The starting design is a 79-residue minibinder that lays one strand alongside a strand of its target, dTDP-4-dehydrorhamnose 3,5-epimerase from Actinomycetes. Backbone hydrogen bonds join the two, while a binder helix rests mostly nonpolar side chains on the target's sheet.

Target sequence: MRELGIGGAYLIEPKVFPDSRGLFLEVFSQPVFTEAVGHPMNVAQVNCSVSARGTIRGLHAIHLPGQARYVSCPNGAIRDIVVDIREGSPTYGEHVAVELGEDDRHALYLAEGLAHGFAPLTEQATVVYLCSNTWSPQSSFEVNPLDPDLDLPWPRDHEPVLSGKDRAAPSLKEAARLGILPSYADCQARYAELASGAPR

Starting design: SNANSLEIHIPVSGNPEMTAIIVGIVMEFVGIVKAKSVKGLKELIEKVKSMRDKAKDPDIKAMLQDIIDQLEGILKKVQ

Folding the sequences together gives this model.
Amino acid sequence: MRELGIGGAYLIEPKVFPDSRGLFLEVFSQPVFTEAVGHPMNVAQVNCSVSARGTIRGLHAIHLPGQARYVSCPNGAIRDIVVDIREGSPTYGEHVAVELGEDDRHALYLAEGLAHGFAPLTEQATVVYLCSNTWSPQSSFEVNPLDPDLDLPWPRDHEPVLSGKDRAAPSLKEAARLGILPSYADCQARYAELASGAPR
Amino acid sequence: SNANSLEIHIPVSGNPEMTAIIVGIVMEFVGIVKAKSVKGLKELIEKVKSMRDKAKDPDIKAMLQDIIDQLEGILKKVQ
Repeated sequence: MRELGIGGAYLIEPKVFPDSRGLFLEVFSQPVFTEAVGHPMNVAQVNCSVSARGTIRGLHAIHLPGQARYVSCPNGAIRDIVVDIREGSPTYGEHVAVELGEDDRHALYLAEGLAHGFAPLTEQATVVYLCSNTWSPQSSFEVNPLDPDLDLPWPRDHEPVLSGKDRAAPSLKEAARLGILPSYADCQARYAELASGAPR
Repeated sequence: SNANSLEIHIPVSGNPEMTAIIVGIVMEFVGIVKAKSVKGLKELIEKVKSMRDKAKDPDIKAMLQDIIDQLEGILKKVQ
């Protein structure tokens, strides 16, 4: 696992073992994860989405105690974009983009308090996420994926198709003014709790 | 969401046995989507129903019923 340019975001580059039947890989390794992140991945929910080219899903986040996500793309390919929305972070308002798909078998981990979204790079993409908390409408919030100040590198070959919630989401600046963003200090406290083994 | 978007959301208890069951079902579903197999989807639904009927833990039964409901909803969309 390799930490990206935003603290708490990791790229997973698993070893792939091809044979005459296809390939084998360990999609998730608790020992490898725990060594890199400092605590085990708790799995409270498993999500699967299937999206057509032109779709943008995001930017999605969960109010603290938050939701970490372990993201893989077993069919097709996506661009996944992580945005640091943690007020007071040294990388606040920055983003990283990764490509996940069948060619590399990479995965993405993002810690609690980070936002992300993704878009298919193929005609269809299937995404599987391991989530550290259950989702609810009351715990979730959105940041506009088309925020011109973020200028996120979405695919440009189609007019974007967004959900009503995502299209109506505030910009990062407006979300900050509304007071809905997590503080970096509160996120760091959450990570320290996870590292100590204290349940939330 | 658009007509070509499908979603499954499966809460788990953090129990490793429940997690393994769900990951197995999700990975079968991933294969069904790749193959575009309506027959495979129907067979998966019947498999999960059998698992629900055999399960002793009421939380596992409820989880498997939730999965069945979601898969049946998807089947209606692709038929």

All structures and outcomes here are computed rather than measured, with each substitution's effect inferred from the predicted interface. Substitutions always refer to the binder.

## Candidate 1: positions 8 and 34

Q: Does changing Ile8 to Leu and Lys34 to Arg strengthen predicted binding over the start?

A: No, it is about the same, so the start is kept. On the strand, Leu8 stays paired with target Cys48 and adds packing there. On the helix, Arg34 preserves the salt bridge to target Glu102 and adds a hydrogen bond to Asn75, without evident benefit.

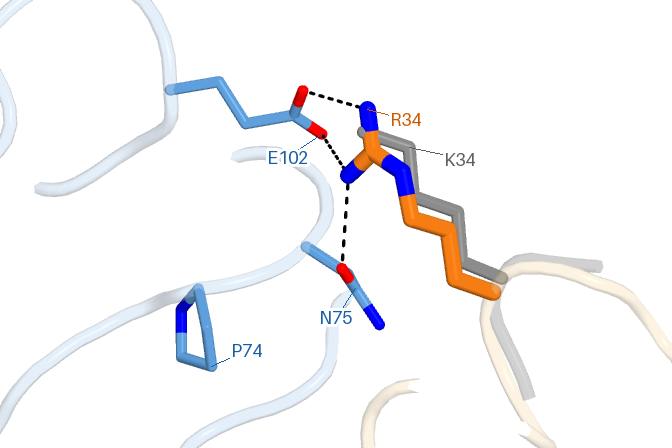
Lys34 to Arg near target Pro74, Asn75 and Glu102, with the old side chain gray, the new one orange and the target's residues blue. These views use one predicted model apiece and draw its polar contacts as dashes; the discussion ignores those that don't recur across predictions.

## Candidate 2: position 12

Q: What does Val12 to Tyr do to predicted binding?

A: It weakens it. This loop valine sits against target Val43 and Ala44, bonding to the latter's backbone. The variant cannot be placed reliably, perhaps because the ring is too bulky.

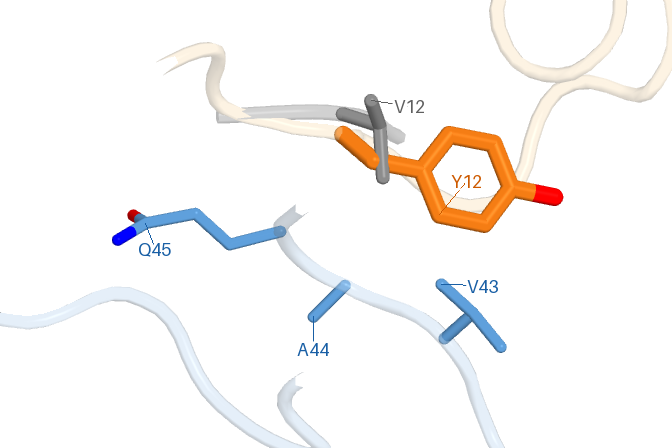
Val12 to Tyr beside target Val43, Ala44 and Gln45.

## Candidate 3: positions 5 and 13

Q: With Ser5 to Gly and Ser13 to Asn, would you expect a stronger or weaker binder?

A: Far stronger in the prediction, making this the best design so far. Neither serine engages the target much, whereas Gly5 and Asn13 form backbone hydrogen bonds with target Val50 and Ala44, respectively. Extending the pairing at both ends probably helps, though neither substitution can take sole credit.

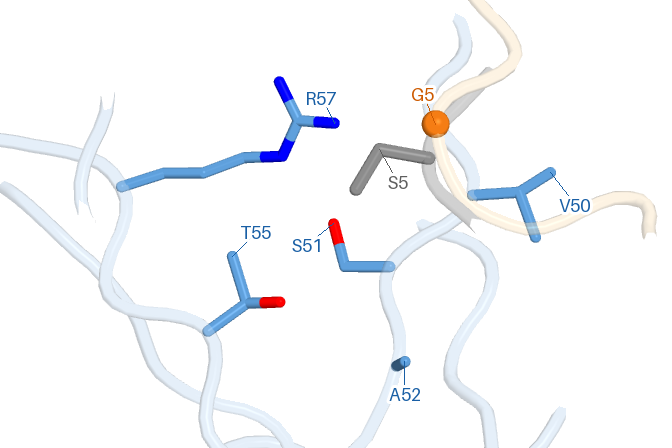
Ser5 to Gly near target Val50, Ala52 and Arg57.

## Candidate 4: position 8

Q: Does Ile8 to Met give stronger predicted binding than the best design so far?

A: No, it weakens. Met8 keeps the backbone bond to target Cys48 and adds packing, but binder Val23 and Val30 lose touch with target Val46 and Thr126. The longer side chain may nudge the helix.

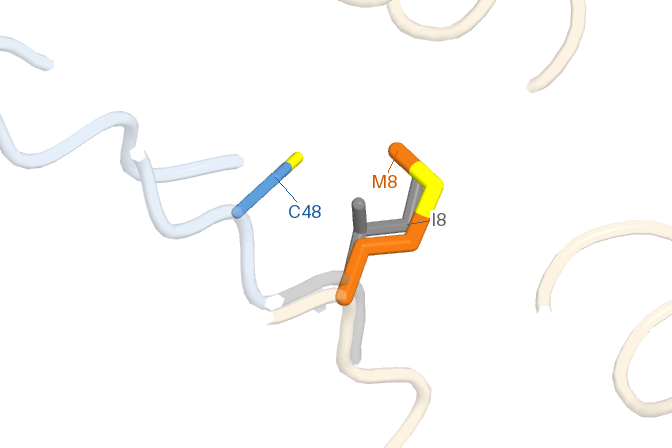
Ile8 to Met beside target Cys48.

## Candidate 5: positions 26 and 30

Q: How do Val26 to Glu and Val30 to Phe affect modelled binding?

A: It becomes much weaker, with no dependable pose. Val26 normally covers target Cys48 and Val128, and Val30 meets Pro74 and Thr126. A buried charge, an oversized ring or both could be responsible.

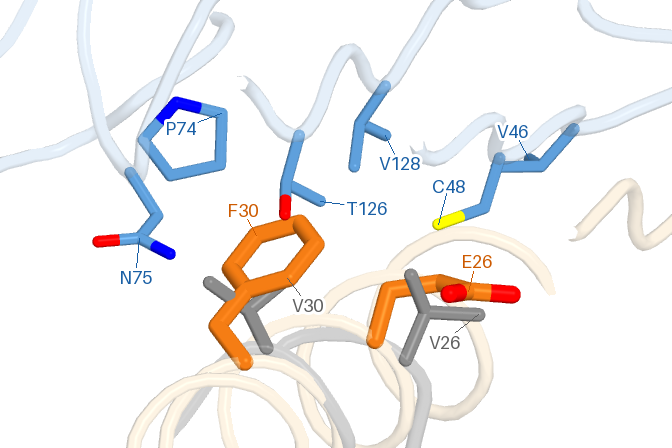
Val26 to Glu and Val30 to Phe near target Cys48, Pro74, Thr126 and Val128.

## Candidate 6: positions 13 and 30

Q: Would Asn13 to Met with Val30 to Leu make a stronger or weaker predicted binder?

A: Much weaker. The original residues contact target Ala44, Pro74 and Thr126, but the variant's placement is too uncertain to show what changes.

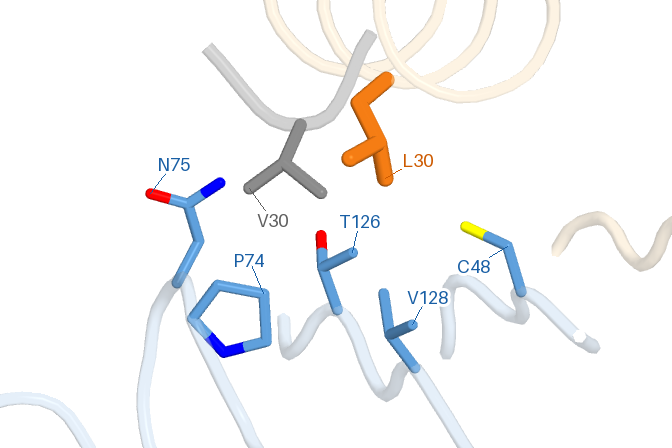
Val30 to Leu near target Pro74, Asn75 and Thr126.

## Candidate 7: position 13

Q: Does Asn13 to Met alone strengthen predicted binding?

A: No, it weakens sharply, even without Leu30. The backbone bond to target Ala44 survives, but binder Val23 and Met27 lose their packing against target Val46 and Pro74. Asparagine may favor a loop shape that seats the helix.

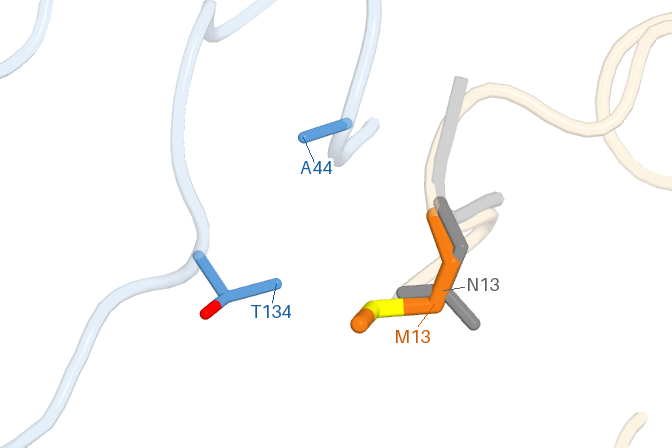
Asn13 to Met near target Ala44 and Thr134.

## Candidate 8: position 23

Q: What consequence does Val23 to Ile have?

A: Predicted binding strengthens, and this becomes the best design so far. From the helix, valine touches target Val46, while isoleucine reaches Leu130. The extra carbon plausibly fills nonpolar space.

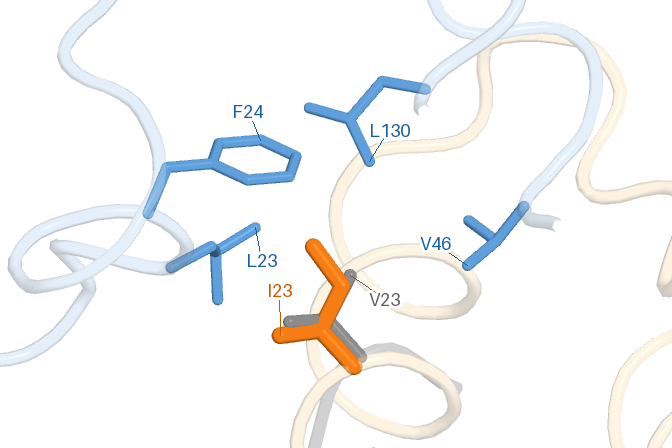
Val23 to Ile near target Phe24, Val46 and Leu130.

## Candidate 9: positions 20 and 27

Q: With Ala20 to Leu and Met27 to Phe, would you expect stronger or weaker binding?

A: Far weaker, by prediction. Position 20 makes no lasting target contact either way. Phe27 keeps methionine's contact with target Pro74 and adds target Val27 and Val128, while binder Val12 loses target Val46. The contacts do not readily explain so large a drop.

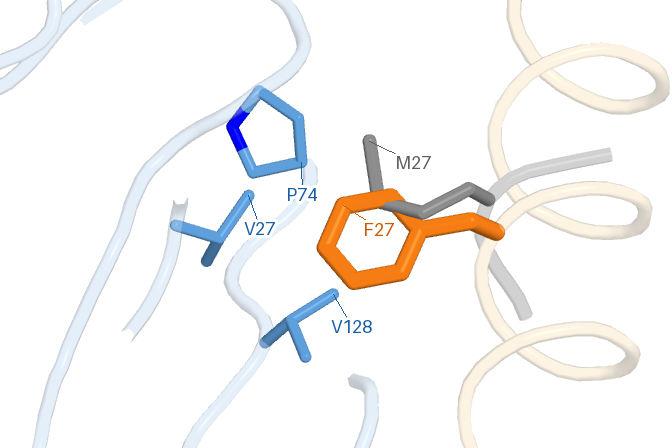
Met27 to Phe near target Val27, Pro74 and Val128.

## Candidate 10: position 8

Q: Does Ile8 to Met improve predicted binding now that Ile23 is present?

A: No, it weakens again. Pairing with target Cys48 holds, but binder Ile23 parts from target Leu130, again suggesting a disturbed helix.

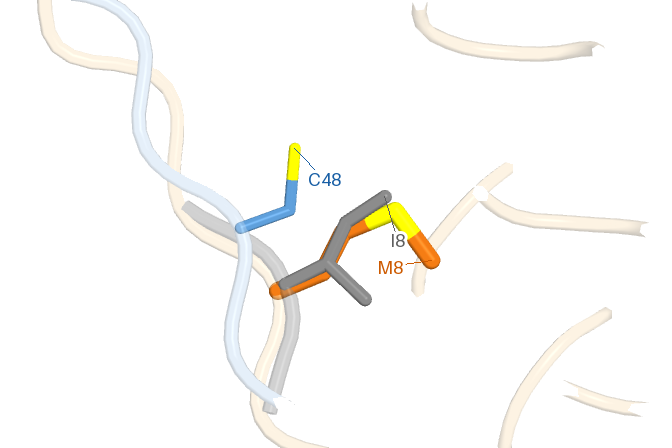
Ile8 to Met next to target Cys48.

## Candidate 11: position 29

Q: What does Phe29 to Met do to computed binding?

A: It weakens it greatly, leaving no trustworthy pose. The phenylalanine lies against target Cys48, and a flexible chain may be a poor substitute for its broad, rigid ring.

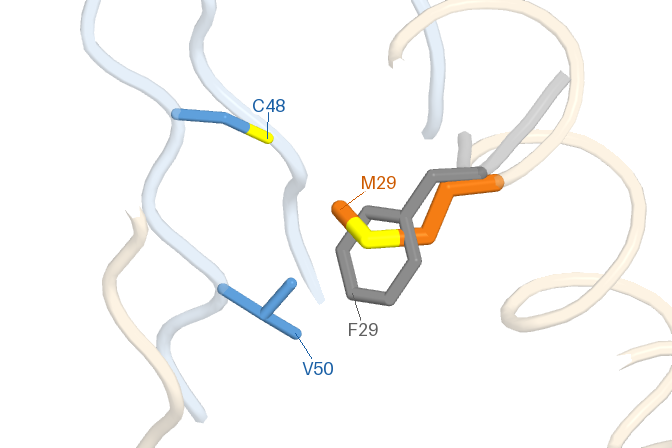
Phe29 to Met near target Cys48 and Val50.

## Candidate 12: positions 20 and 34

Q: Would Ala20 to Tyr with Lys34 to Ser give a stronger or weaker predicted binder?

A: Much weaker. Tyr20, like alanine, finds no steady partner. Short, neutral Ser34 gives up the salt bridge to target Glu102 and only grazes Asn75, and binder Val33 leaves target Val50. The lost charge is a likely contributor, though it is not isolated.

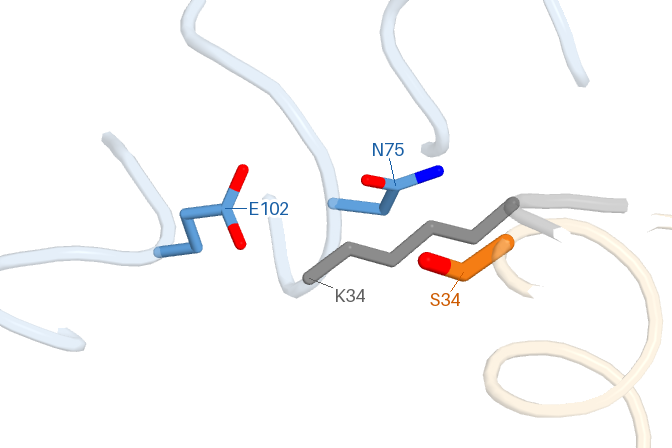
Lys34 to Ser near target Asn75 and Glu102.

## Candidate 13: position 23

Q: Does Ile23 to Gln bring stronger modelled binding?

A: No, it falls steeply. Glutamine hardly meets target Leu130, and binder Thr19 and Val30 lose target Val43 and Thr126. A polar amide seems ill suited to this greasy patch.

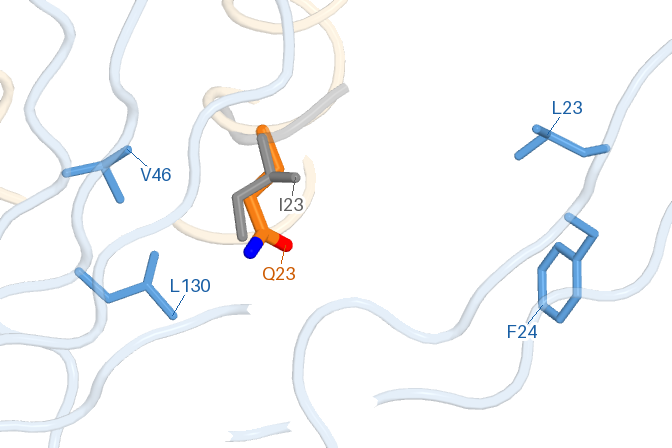
Ile23 to Gln near target Phe24, Val46 and Leu130.

## Candidate 14: position 34

Q: What follows from Lys34 to Phe?

A: Predicted binding becomes far weaker, and the pose is uncertain. Lysine lies along target Asn75 and pairs with Glu102, a charge interaction that phenylalanine cannot supply.

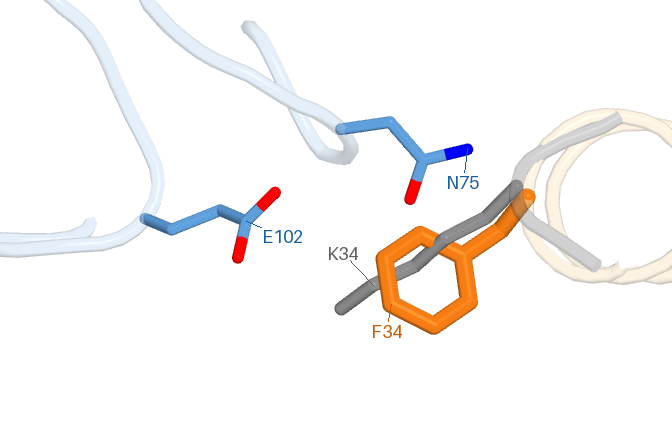
Lys34 to Phe near target Asn75 and Glu102.

## Candidate 15: position 3

Q: With Ala3 to Trp, would you expect a stronger or weaker binder?

A: Stronger in the prediction, so this is now the best design so far. The loop alanine only brushes target Val50 and Gln124, whereas Trp3 gains a backbone hydrogen bond with Gln124. The contacts reveal no direct role for the ring.

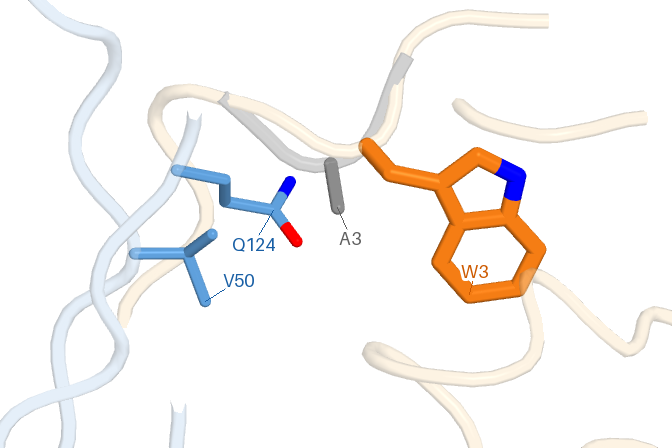
Ala3 to Trp near target Val50 and Gln124.

## Candidate 16: position 3

Q: Does Trp3 to Gln strengthen predicted binding?

A: No, it weakens. Glutamine also hydrogen-bonds to target Gln124, but the backbone bond is gone. Tryptophan may hold the loop in a more favorable shape.

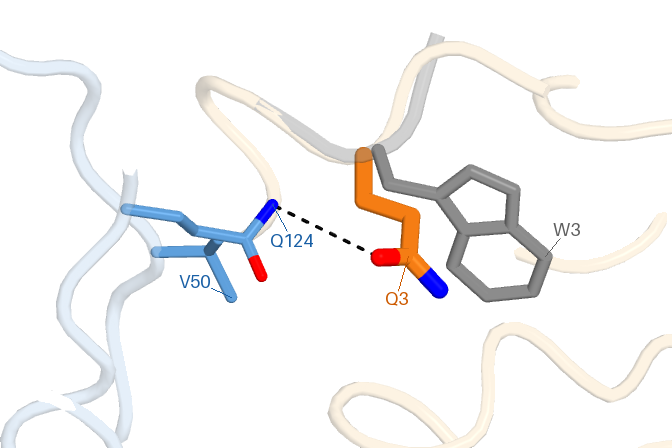
Trp3 to Gln near target Val50 and Gln124.

## Candidate 17: positions 10 and 34

Q: How do Ile10 to Met and Lys34 to Gln affect computed binding?

A: It becomes much weaker. Met10 retains the strand pairing with target Val46, but binder Val12 loses packing on target Val43, Gln45 and Val46. Gln34 still touches target Asn75 but lacks the salt bridge. Either substitution could be responsible.

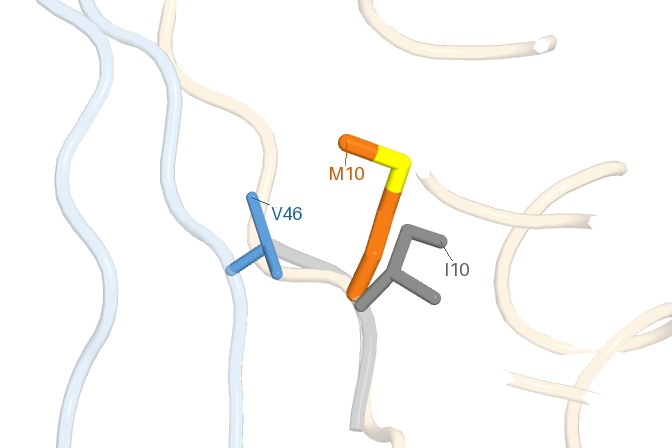
Ile10 to Met beside target Val46.

## Candidate 18: positions 4 and 12

Q: Would Asn4 to Gln with Val12 to Met make a stronger or weaker predicted binder?

A: Weaker. Gln4 stays against target Ala52 but drops the hydrogen bond to Gln124. Met12 loses target Val43 and Gln45, and binder Asn13 and Gly14 lose their backbone bonds to the target. Both loops lose contacts, so the cause is unresolved.

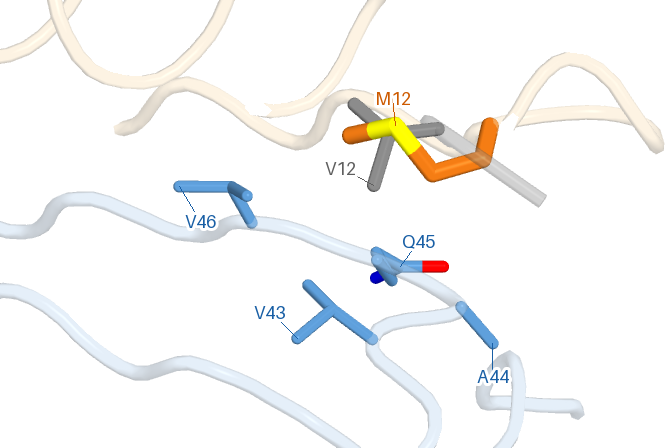
Val12 to Met along target Val43, Ala44, Gln45 and Val46.

## What this target wants

The best design overall is candidate 15, which carries Ala3 to Trp, Ser5 to Gly, Ser13 to Asn and Val23 to Ile. It has a confidently modelled interface and is predicted to bind far better than the start.

Final design: SNWNGLEIHIPVNGNPEMTAIIIGIVMEFVGIVKAKSVKGLKELIEKVKSMRDKAKDPDIKAMLQDIIDQLEGILKKVQ

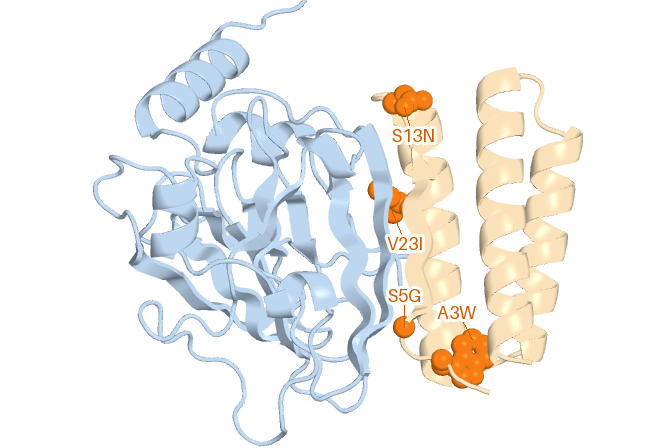
The final complex, with the target pale blue, the binder pale orange and side chains that differ from the start as orange spheres.

The predictions favor extended backbone pairing, running from binder Gly5 to Gly14 along target Val50 to Val43. They prefer Gly5 together with Asn13, a compact valine at 12, and isoleucine or leucine at 8. Just ahead of the strand, Trp3 and Asn4 hydrogen-bond to target Gln124.

On the binder's helix, they favor fitted nonpolar side chains: Ile23 against target Leu130, Val26 and Phe29 over Cys48, and Val30 by Pro74 and Thr126. Binder position 34 does best with a positive charge, lysine or arginine, facing target Glu102.

The predictions argue against methionine at 8, 13 or 29, tyrosine at 12, glutamine at 23 and phenylalanine at 34. Extra local contact alone is a poor guide, since several candidates that gain it lose packing elsewhere and are predicted to bind no better.